# Designing a nanobody against a DUF1667 protein

The target is a DUF1667 domain-containing protein from Bacillota.

Target sequence: MRELTCIRCPMGCVMSIEEKDGQFIVTGNTCPRGREYAVSEMTNPVRTFSVAVRVKGGDRGAVAVRVDGAVNKKYILPVADFARHMTLTAPVKEGQIIAENVLGSGANLIATAAVNGVER

Starting nanobody, numbered sequentially along the chain: QVQLVESGGGLVQAGGSLRLSCTASGYTGSFLAMAWYRQAPGKERELVAAIYEDGSTMYADSVKGRFTISRDNTKNTVSLQMDSLKPEDTAVYYCNAFGRRGSGGGYEQFWGQGTQVTVSS

Predicted complex (target, then binder):
């Protein structure tokens, strides 16, 4: 048995979910979206997110990068940690693919803004 | 041309051990990360373990405590010590590395050809 707080509306229902005989039993939800959310979290929890990546030789020292699609929640911290080990060299273009299919997540990391190069 | 070559695969009894090794050649510098993936018949390739240039590591839950990844940055070599092997570990194991592109920024992946690991009951 697991407890979840629904994030689909301002109500914030606290739900209980358990698996019994291959079916999910959800209680505490006020609406069908709460049940839908709870089952999704138990079977294939996916998220989008962004992280900062260091940039060398640019007009700023970092750029936000994001995954280009939702990834299983288990990849959030590993991909963020992967990005923290990266250093890009300016120039960086908005939309540039920084790395493909990072850690087998199924998502690419893409730059959300440009970083122009500077003379050294 | 960057080339990753795996070795150490084979047939082993359940409960046994194998050590995989992979050496990259033709790459200037050090890889951001080196990793092992595996693919069983009819399944998608999955990450087994990764190790960063600074030595920090990551493991799939299914192998944690049984497998140990290590690397030698001076030779661009990554190894996977696999202990307490189970039939479920049977797969082709692929060496992987993430390296900085030569210019333009960003990173690219390199793959080995794979080595078979078979764990019998």
């Amino acid at each position: 048995m697991r407890e979840l707080t629904c994030i689909r509306c301002p109500m914030g229902c606290v739900m209980s979910i358990e698996e019994k005989d291959g079916q999910f039993i959800v209680t505490g939800n006020t609406c069908p979206r709460g049940r839908e959310y709870a089952v999704s979290e138990m079977t294939n929890p996916v998220r989008t997110f962004s992280v900062a990546v260091r940039v060398k030789g640019g007009d700023r020292g970092a750029v936000a990068v994001r995954v280009d699609g939702a990834v299983n929640k288990k990849y959030i911290l590993p991909v963020a940690d992967f990005a923290r080990h990266m250093t890009l060299t300016a120039p960086v273009k908005e939309g540039q693919i920084i790395a493909e299919n990072v850690l087998g997540s199924g998502a690419n990391l893409i730059a959300t803004a440009a970083v122009n190069g500077v003379e050294r | 041309q960057v080339q990753l070559v795996e070795s150490g695969g084979g047939l082993v009894q359940a409960g046994g051990s194998l050590r995989l090794s992979c050496t990259a050649s033709g790459y200037t510098g050090s890889f951001l990360a080196m990793a092992w993936y595996r693919q069983a018949p009819g399944k998608e390739r999955e990450l087994v373990a990764a190790i960063y240039e600074d030595g920090s590591t990551m493991y799939a839950d299914s192998v944690k405590g049984r497998f140990t990844i290590s690397r030698d940055n001076t030779k661009n070599t990554v190894s996977l010590q696999m202990d307490s092997l189970k039939p479920e570990d049977t797969a082709v194991y692929y060496c992987n590395a993430f390296g900085r592109r030569g210019s333009g920024g960003g990173y690219e992946q390199f793959w080995g050809q794979g080595t078979q690991v078979t764990v019998s009951s």

All structures and binding outcomes here are computed predictions, not measurements.

## CDR2 and the CDR3 loop

Problem 1. Tell me if Y52->L with M58->V compromises binding.

Solution. Yes, predicted binding is severely compromised. In the starting design, our current lead, Y52 rests against the target's F82 and H85, and M58 against its P78 and L103. The variant cannot be placed reliably, perhaps because the shorter side chains leave this patch poorly covered.

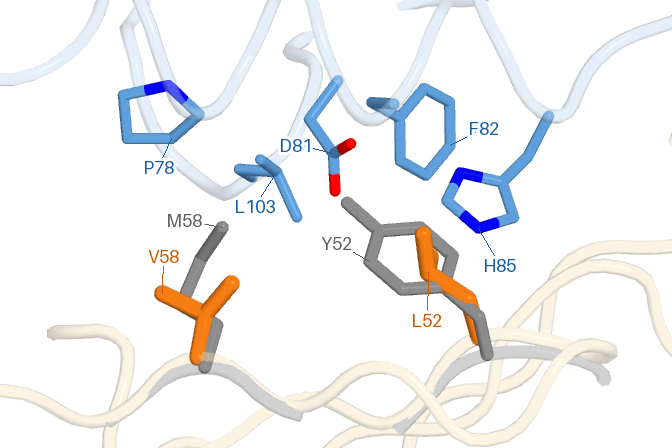
Y52->L and M58->V overlaid on the earlier pose near target P78, F82, H85 and L103, with old side chains gray, new ones orange and target residues blue. These views use one predicted model apiece and draw its polar contacts as dashes; the text goes by what most predictions agree on, which may be fewer bonds.

Problem 2. Could you say whether S103->N with G105->S is favourable?

Solution. Yes, it is predicted to be favourable, and both mutations enter the current lead. Position 103, previously without a lasting contact, now grazes target T89. Position 105 goes from brushing target Q96 to hydrogen bonding with it through the backbone, a role binder G104 gives up. Contacts along the target helix shift too, so neither mutation can claim the gain alone.

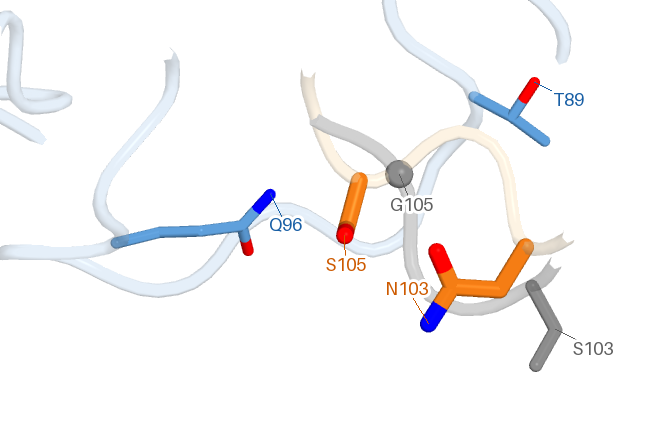
S103->N and G105->S beside target T89 and Q96.

Problem 3. What do G106->L and Y107->T do to binding?

Solution. They sharply weaken predicted binding, leaving no dependable pose. Binder G106 lies lightly against target L88 and I98, while Y107 covers target M86 and hydrogen bonds to the backbones of T87 and I98. Threonine lacks tyrosine's reach, and leucine may crowd the loop.

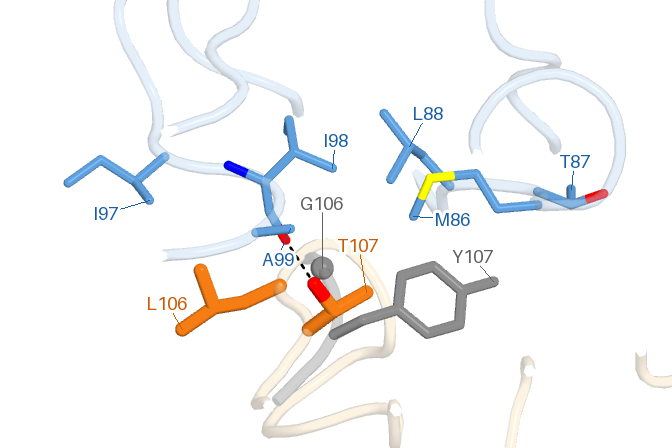
G106->L and Y107->T near target M86, T87, L88 and I98.

Problem 4. Does R101->K with S105->Y compromise binding?

Solution. Yes, heavily, in the prediction. Binder K101 loses arginine's hydrogen bond to the target's I97 backbone. Y105 keeps the bond to target Q96, but binder G104 loses its backbone pairing with target T89, hinting that the bulky ring disturbs the loop.

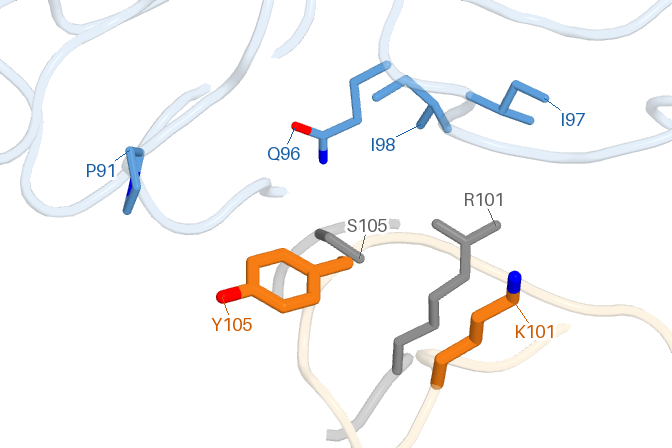
R101->K and S105->Y near target Q96 and I97.

## The target helix and neighbouring loops

Problem 5. Would you call Y52->F with G106->R a favourable change?

Solution. No, it is predicted to be strongly unfavourable, and the pose becomes uncertain. In the current lead, Y52 hydrogen bonds to target D81 and leans on D81, F82 and H85. Phenylalanine lacks the hydroxyl, while arginine adds bulk and charge beside the target's hydrophobic L88 and I98. Either could be responsible.

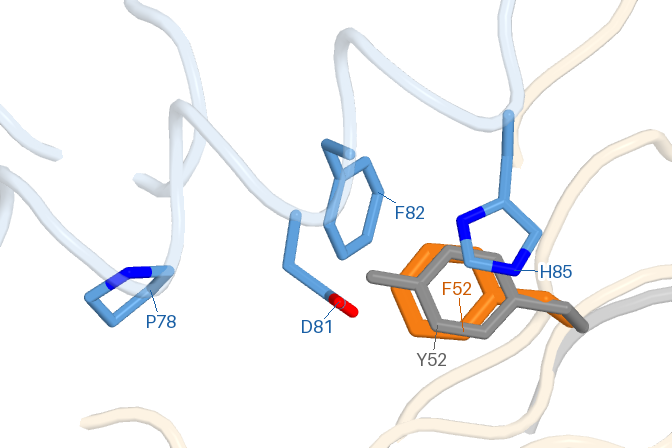
Y52->F overlaid on the earlier pose near target D81, F82 and H85.

Problem 6. What do F98->L and R101->E do to binding?

Solution. They weaken predicted binding. In CDR3, L98 still meets target F82, though with a smaller surface than phenylalanine offers. E101 reverses the charge and cannot donate arginine's hydrogen bond to the target's I97 backbone.

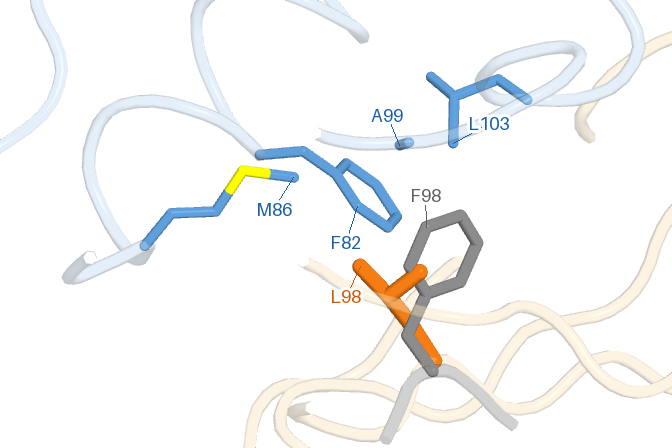
F98->L near target F82, A99 and L103.

Problem 7. Tell me if S56->Y with G104->Q compromises binding.

Solution. Yes, predicted binding falls steeply. In CDR2, S56 hydrogen bonds to target H85; Y56 instead lies against H85 and D81 and bonds to D81, while binder Y52 loses its own bond there. Binder Q104 loses glycine's backbone pairing with target T89. The added contacts apparently cannot offset these losses.

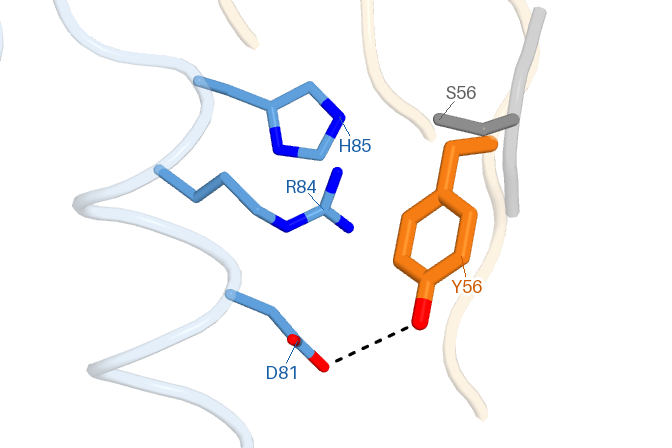
S56->Y beside target D81, R84 and H85.

## CDR1 and CDR2 against the helix

Problem 8. Is L32->P with D54->L favourable?

Solution. No, the prediction is unfavourable. Binder L32 rests on target H85 and D54 skims it, but neither replacement stays in contact. Binder A50 and M58 also leave target F82, suggesting a looser fit along the helix.

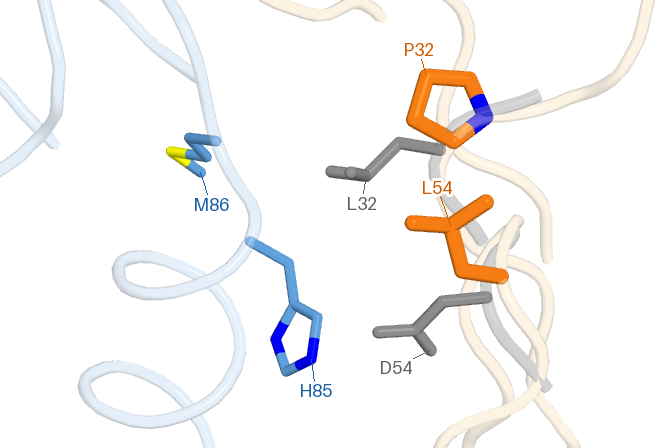
L32->P and D54->L near target H85 and M86.

Problem 9. What do L32->V and M58->F do to binding?

Solution. Nothing notable; predicted binding holds steady, and the current lead stays. V32 keeps target H85 and adds F82, while F58 keeps target P78 and gives up F82. Binder Y52 switches its hydrogen bond from target D81 to the P78 backbone. These hydrophobic exchanges seem to balance.

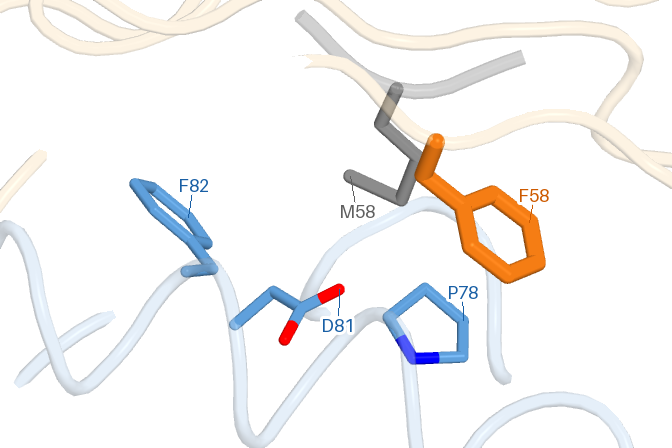
M58->F near target P78, D81 and F82.

Problem 10. Does Y52->F alone compromise binding?

Solution. Yes, predicted binding drops greatly, with no trustworthy pose. Only the hydroxyl that bonds to target D81 is removed, so a ring against F82 and H85 appears insufficient. This mutation could by itself account for trial 5, leaving the effect of G106->R unknown.

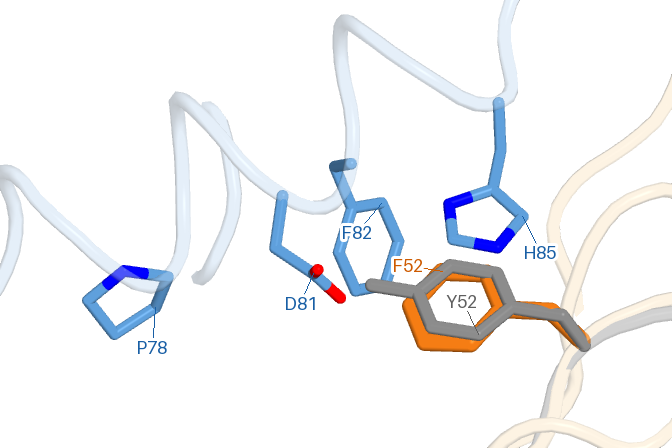
Y52->F overlaid on the earlier pose beside target P78, D81, F82 and H85.

## Around target F82 and D81

Problem 11. Could you say whether F98->W is favourable?

Solution. Yes, it is predicted to be favourable, and it joins the current lead. Phenylalanine meets only target F82, whereas tryptophan also reaches A99 and V102. Its larger ring probably fills the hydrophobic space between helix and loop. Binder Y52 loses its bond to target D81 here, so that one bond cannot fully explain the hydroxyl's importance.

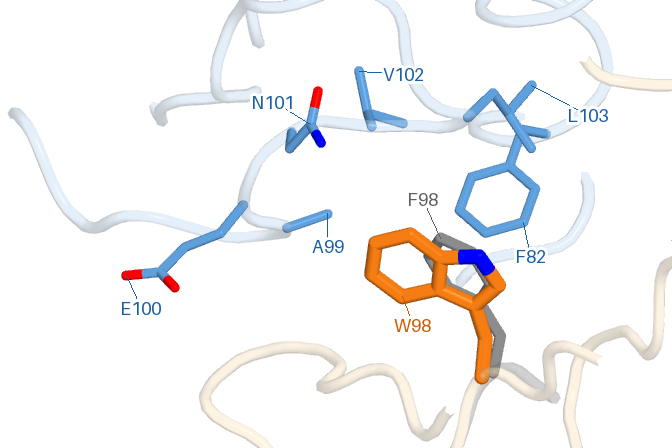
F98->W among target F82, A99 and V102.

Problem 12. What do S56->R and R100->E do to binding?

Solution. They weaken predicted binding. Binder R56 trades serine's hydrogen bond to target H85 for a salt bridge with D81, but approaches the target's positive R84, which may cancel the benefit. Binder position 100 only grazes target T87 before and after, so contacts say little about its part.

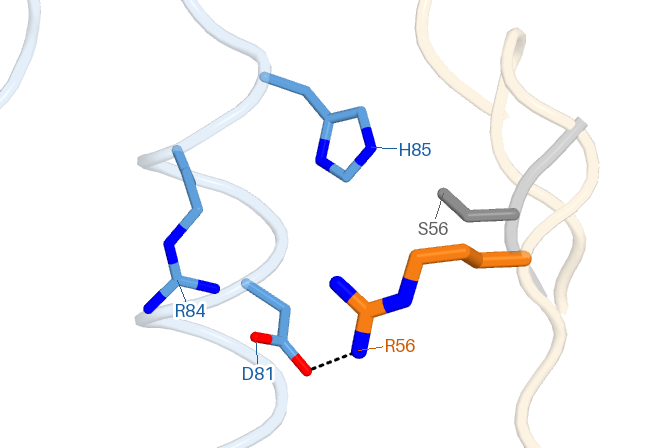
S56->R near target D81, R84 and H85.

Problem 13. Tell me if W98->L with Q109->K compromises binding.

Solution. Yes, predicted binding suffers badly, and no reliable pose emerges. Leucine is probably too small to span target F82, A99 and V102 as tryptophan does. Lysine also replaces the CDR3 glutamine that hydrogen bonds to the target's E100 backbone, and the two effects cannot be separated.

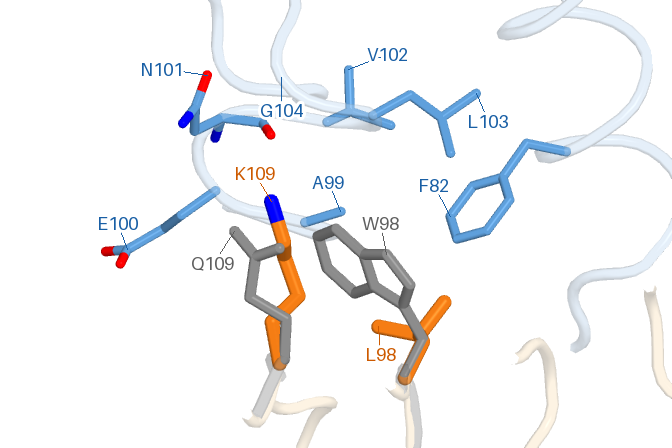
W98->L and Q109->K overlaid on the earlier pose near target F82, A99, E100 and V102.

## CDR1 and CDR3

Problem 14. Is S30->P a favourable change?

Solution. It is predicted to be neutral, and is not carried forward. Neither serine nor proline at this CDR1 position keeps contact with the target, which plausibly explains the tolerance.

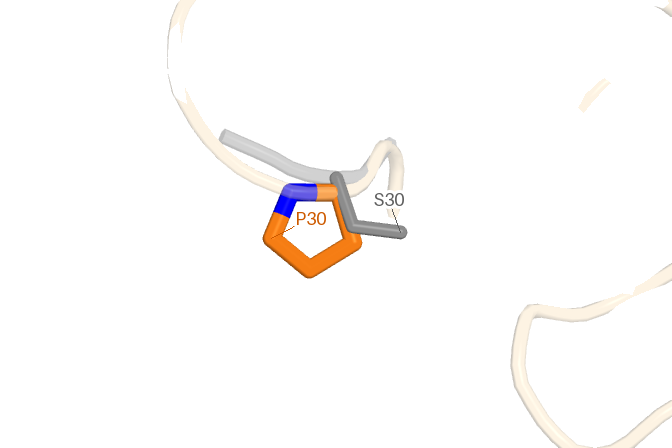
S30->P, with no target residue close enough to draw.

Problem 15. What do L32->P and G104->Y do to binding?

Solution. They greatly weaken predicted binding. Binder L32 now touches target F82, H85 and M86, but proline retains only M86. Binder Y104 preserves the backbone pairing with target T89. Lost coverage of the helix echoes trial 8, though tyrosine may contribute.

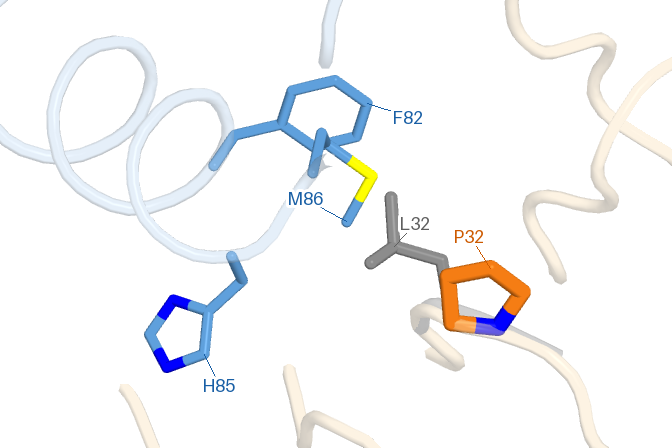
L32->P near target F82, H85 and M86.

Problem 16. Does A33->L with R101->K compromise binding?

Solution. It doesn't; predicted binding strengthens, and both mutations enter the current lead. Binder A33 hardly reaches target F82, whereas leucine settles against it, and binder Y52 regains its bond to target D81. K101 again loses the bond to target I97, which thus seems dispensable. Fuller burial of F82 is a plausible, though unisolated, cause, and suspicion for trial 4 shifts toward S105->Y.

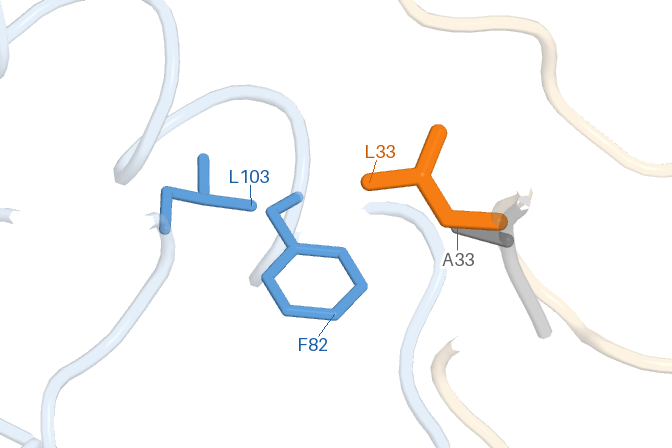
A33->L beside target F82 and L103.

Problem 17. Would you call W98->L alone favourable?

Solution. No, it is predicted to be very unfavourable. Leucine keeps target F82 but loses A99 and V102. With trials 6, 11 and 13, this suggests that binder position 98 benefits from a large aromatic surface.

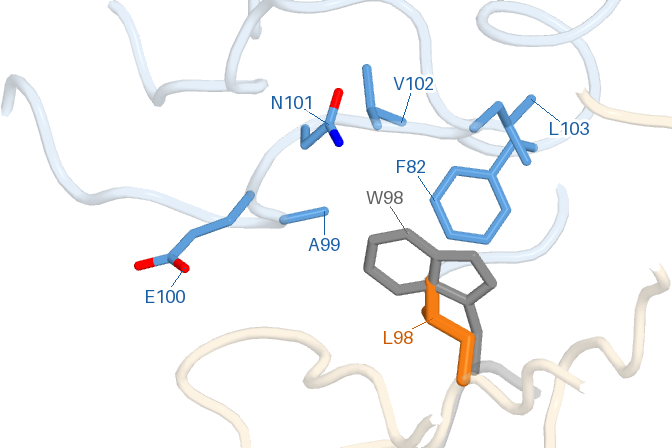
W98->L near target F82, A99 and V102.

Problem 18. What do S105->M and Y107->H do to binding?

Solution. They weaken predicted binding considerably. Binder M105 keeps the backbone bond to target Q96 and adds side-chain contact. H107 still meets target M86 and bonds to I98, but loses tyrosine's hydrogen bond to the T87 backbone, perhaps because it is shorter. Binder D54 also releases target H85. Neither mutation is isolated.

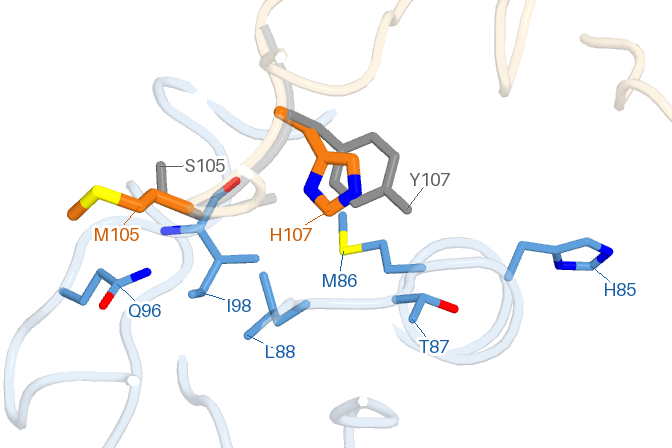
S105->M and Y107->H near target M86, T87, Q96 and I98.

## The whole interface

The best design comes from trial 16 and carries A33->L, F98->W, R101->K, S103->N and G105->S. It is predicted to bind far better than the start, with a confidently modelled interface.

Final sequence: QVQLVESGGGLVQAGGSLRLSCTASGYTGSFLLMAWYRQAPGKERELVAAIYEDGSTMYADSVKGRFTISRDNTKNTVSLQMDSLKPEDTAVYYCNAWGRKGNGSGYEQFWGQGTQVTVSS

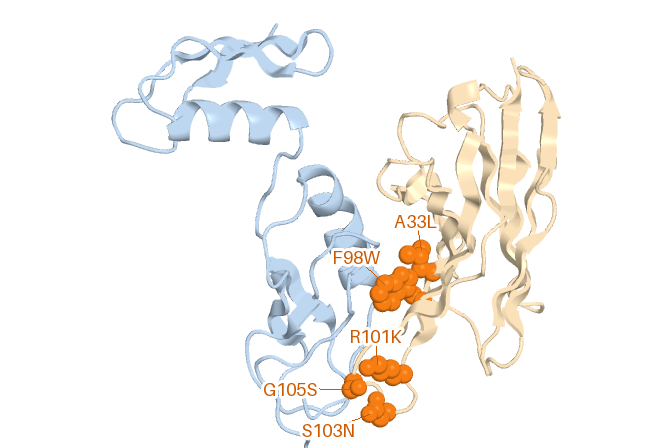
The final complex, with the target pale blue, the binder pale orange and side chains that differ from the start as orange spheres.

What does this target want? The predictions favor hydrophobic side chains around its F82: binder L32, L33 and especially W98, which also reaches target A99 and V102. They favor tyrosine at binder position 52, with its ring against target F82 and H85 and its hydroxyl near D81. Binder M58 covers target P78, D54 bonds to H85, and framework Y37 holds L103.

Along the target's loops, the predictions favor backbone hydrogen bonds: binder G104 to T89, S105 to Q96, Y107 to T87 and I98, and Q109 to E100. Small residues at binder positions 104 to 106 and tyrosine at 107 look safest, although these were changed only in pairs.

The clearest things to avoid are phenylalanine at binder position 52 and leucine at 98. Paired trials also caution against proline at 32 and large side chains at 56, where new contacts come without better predicted binding.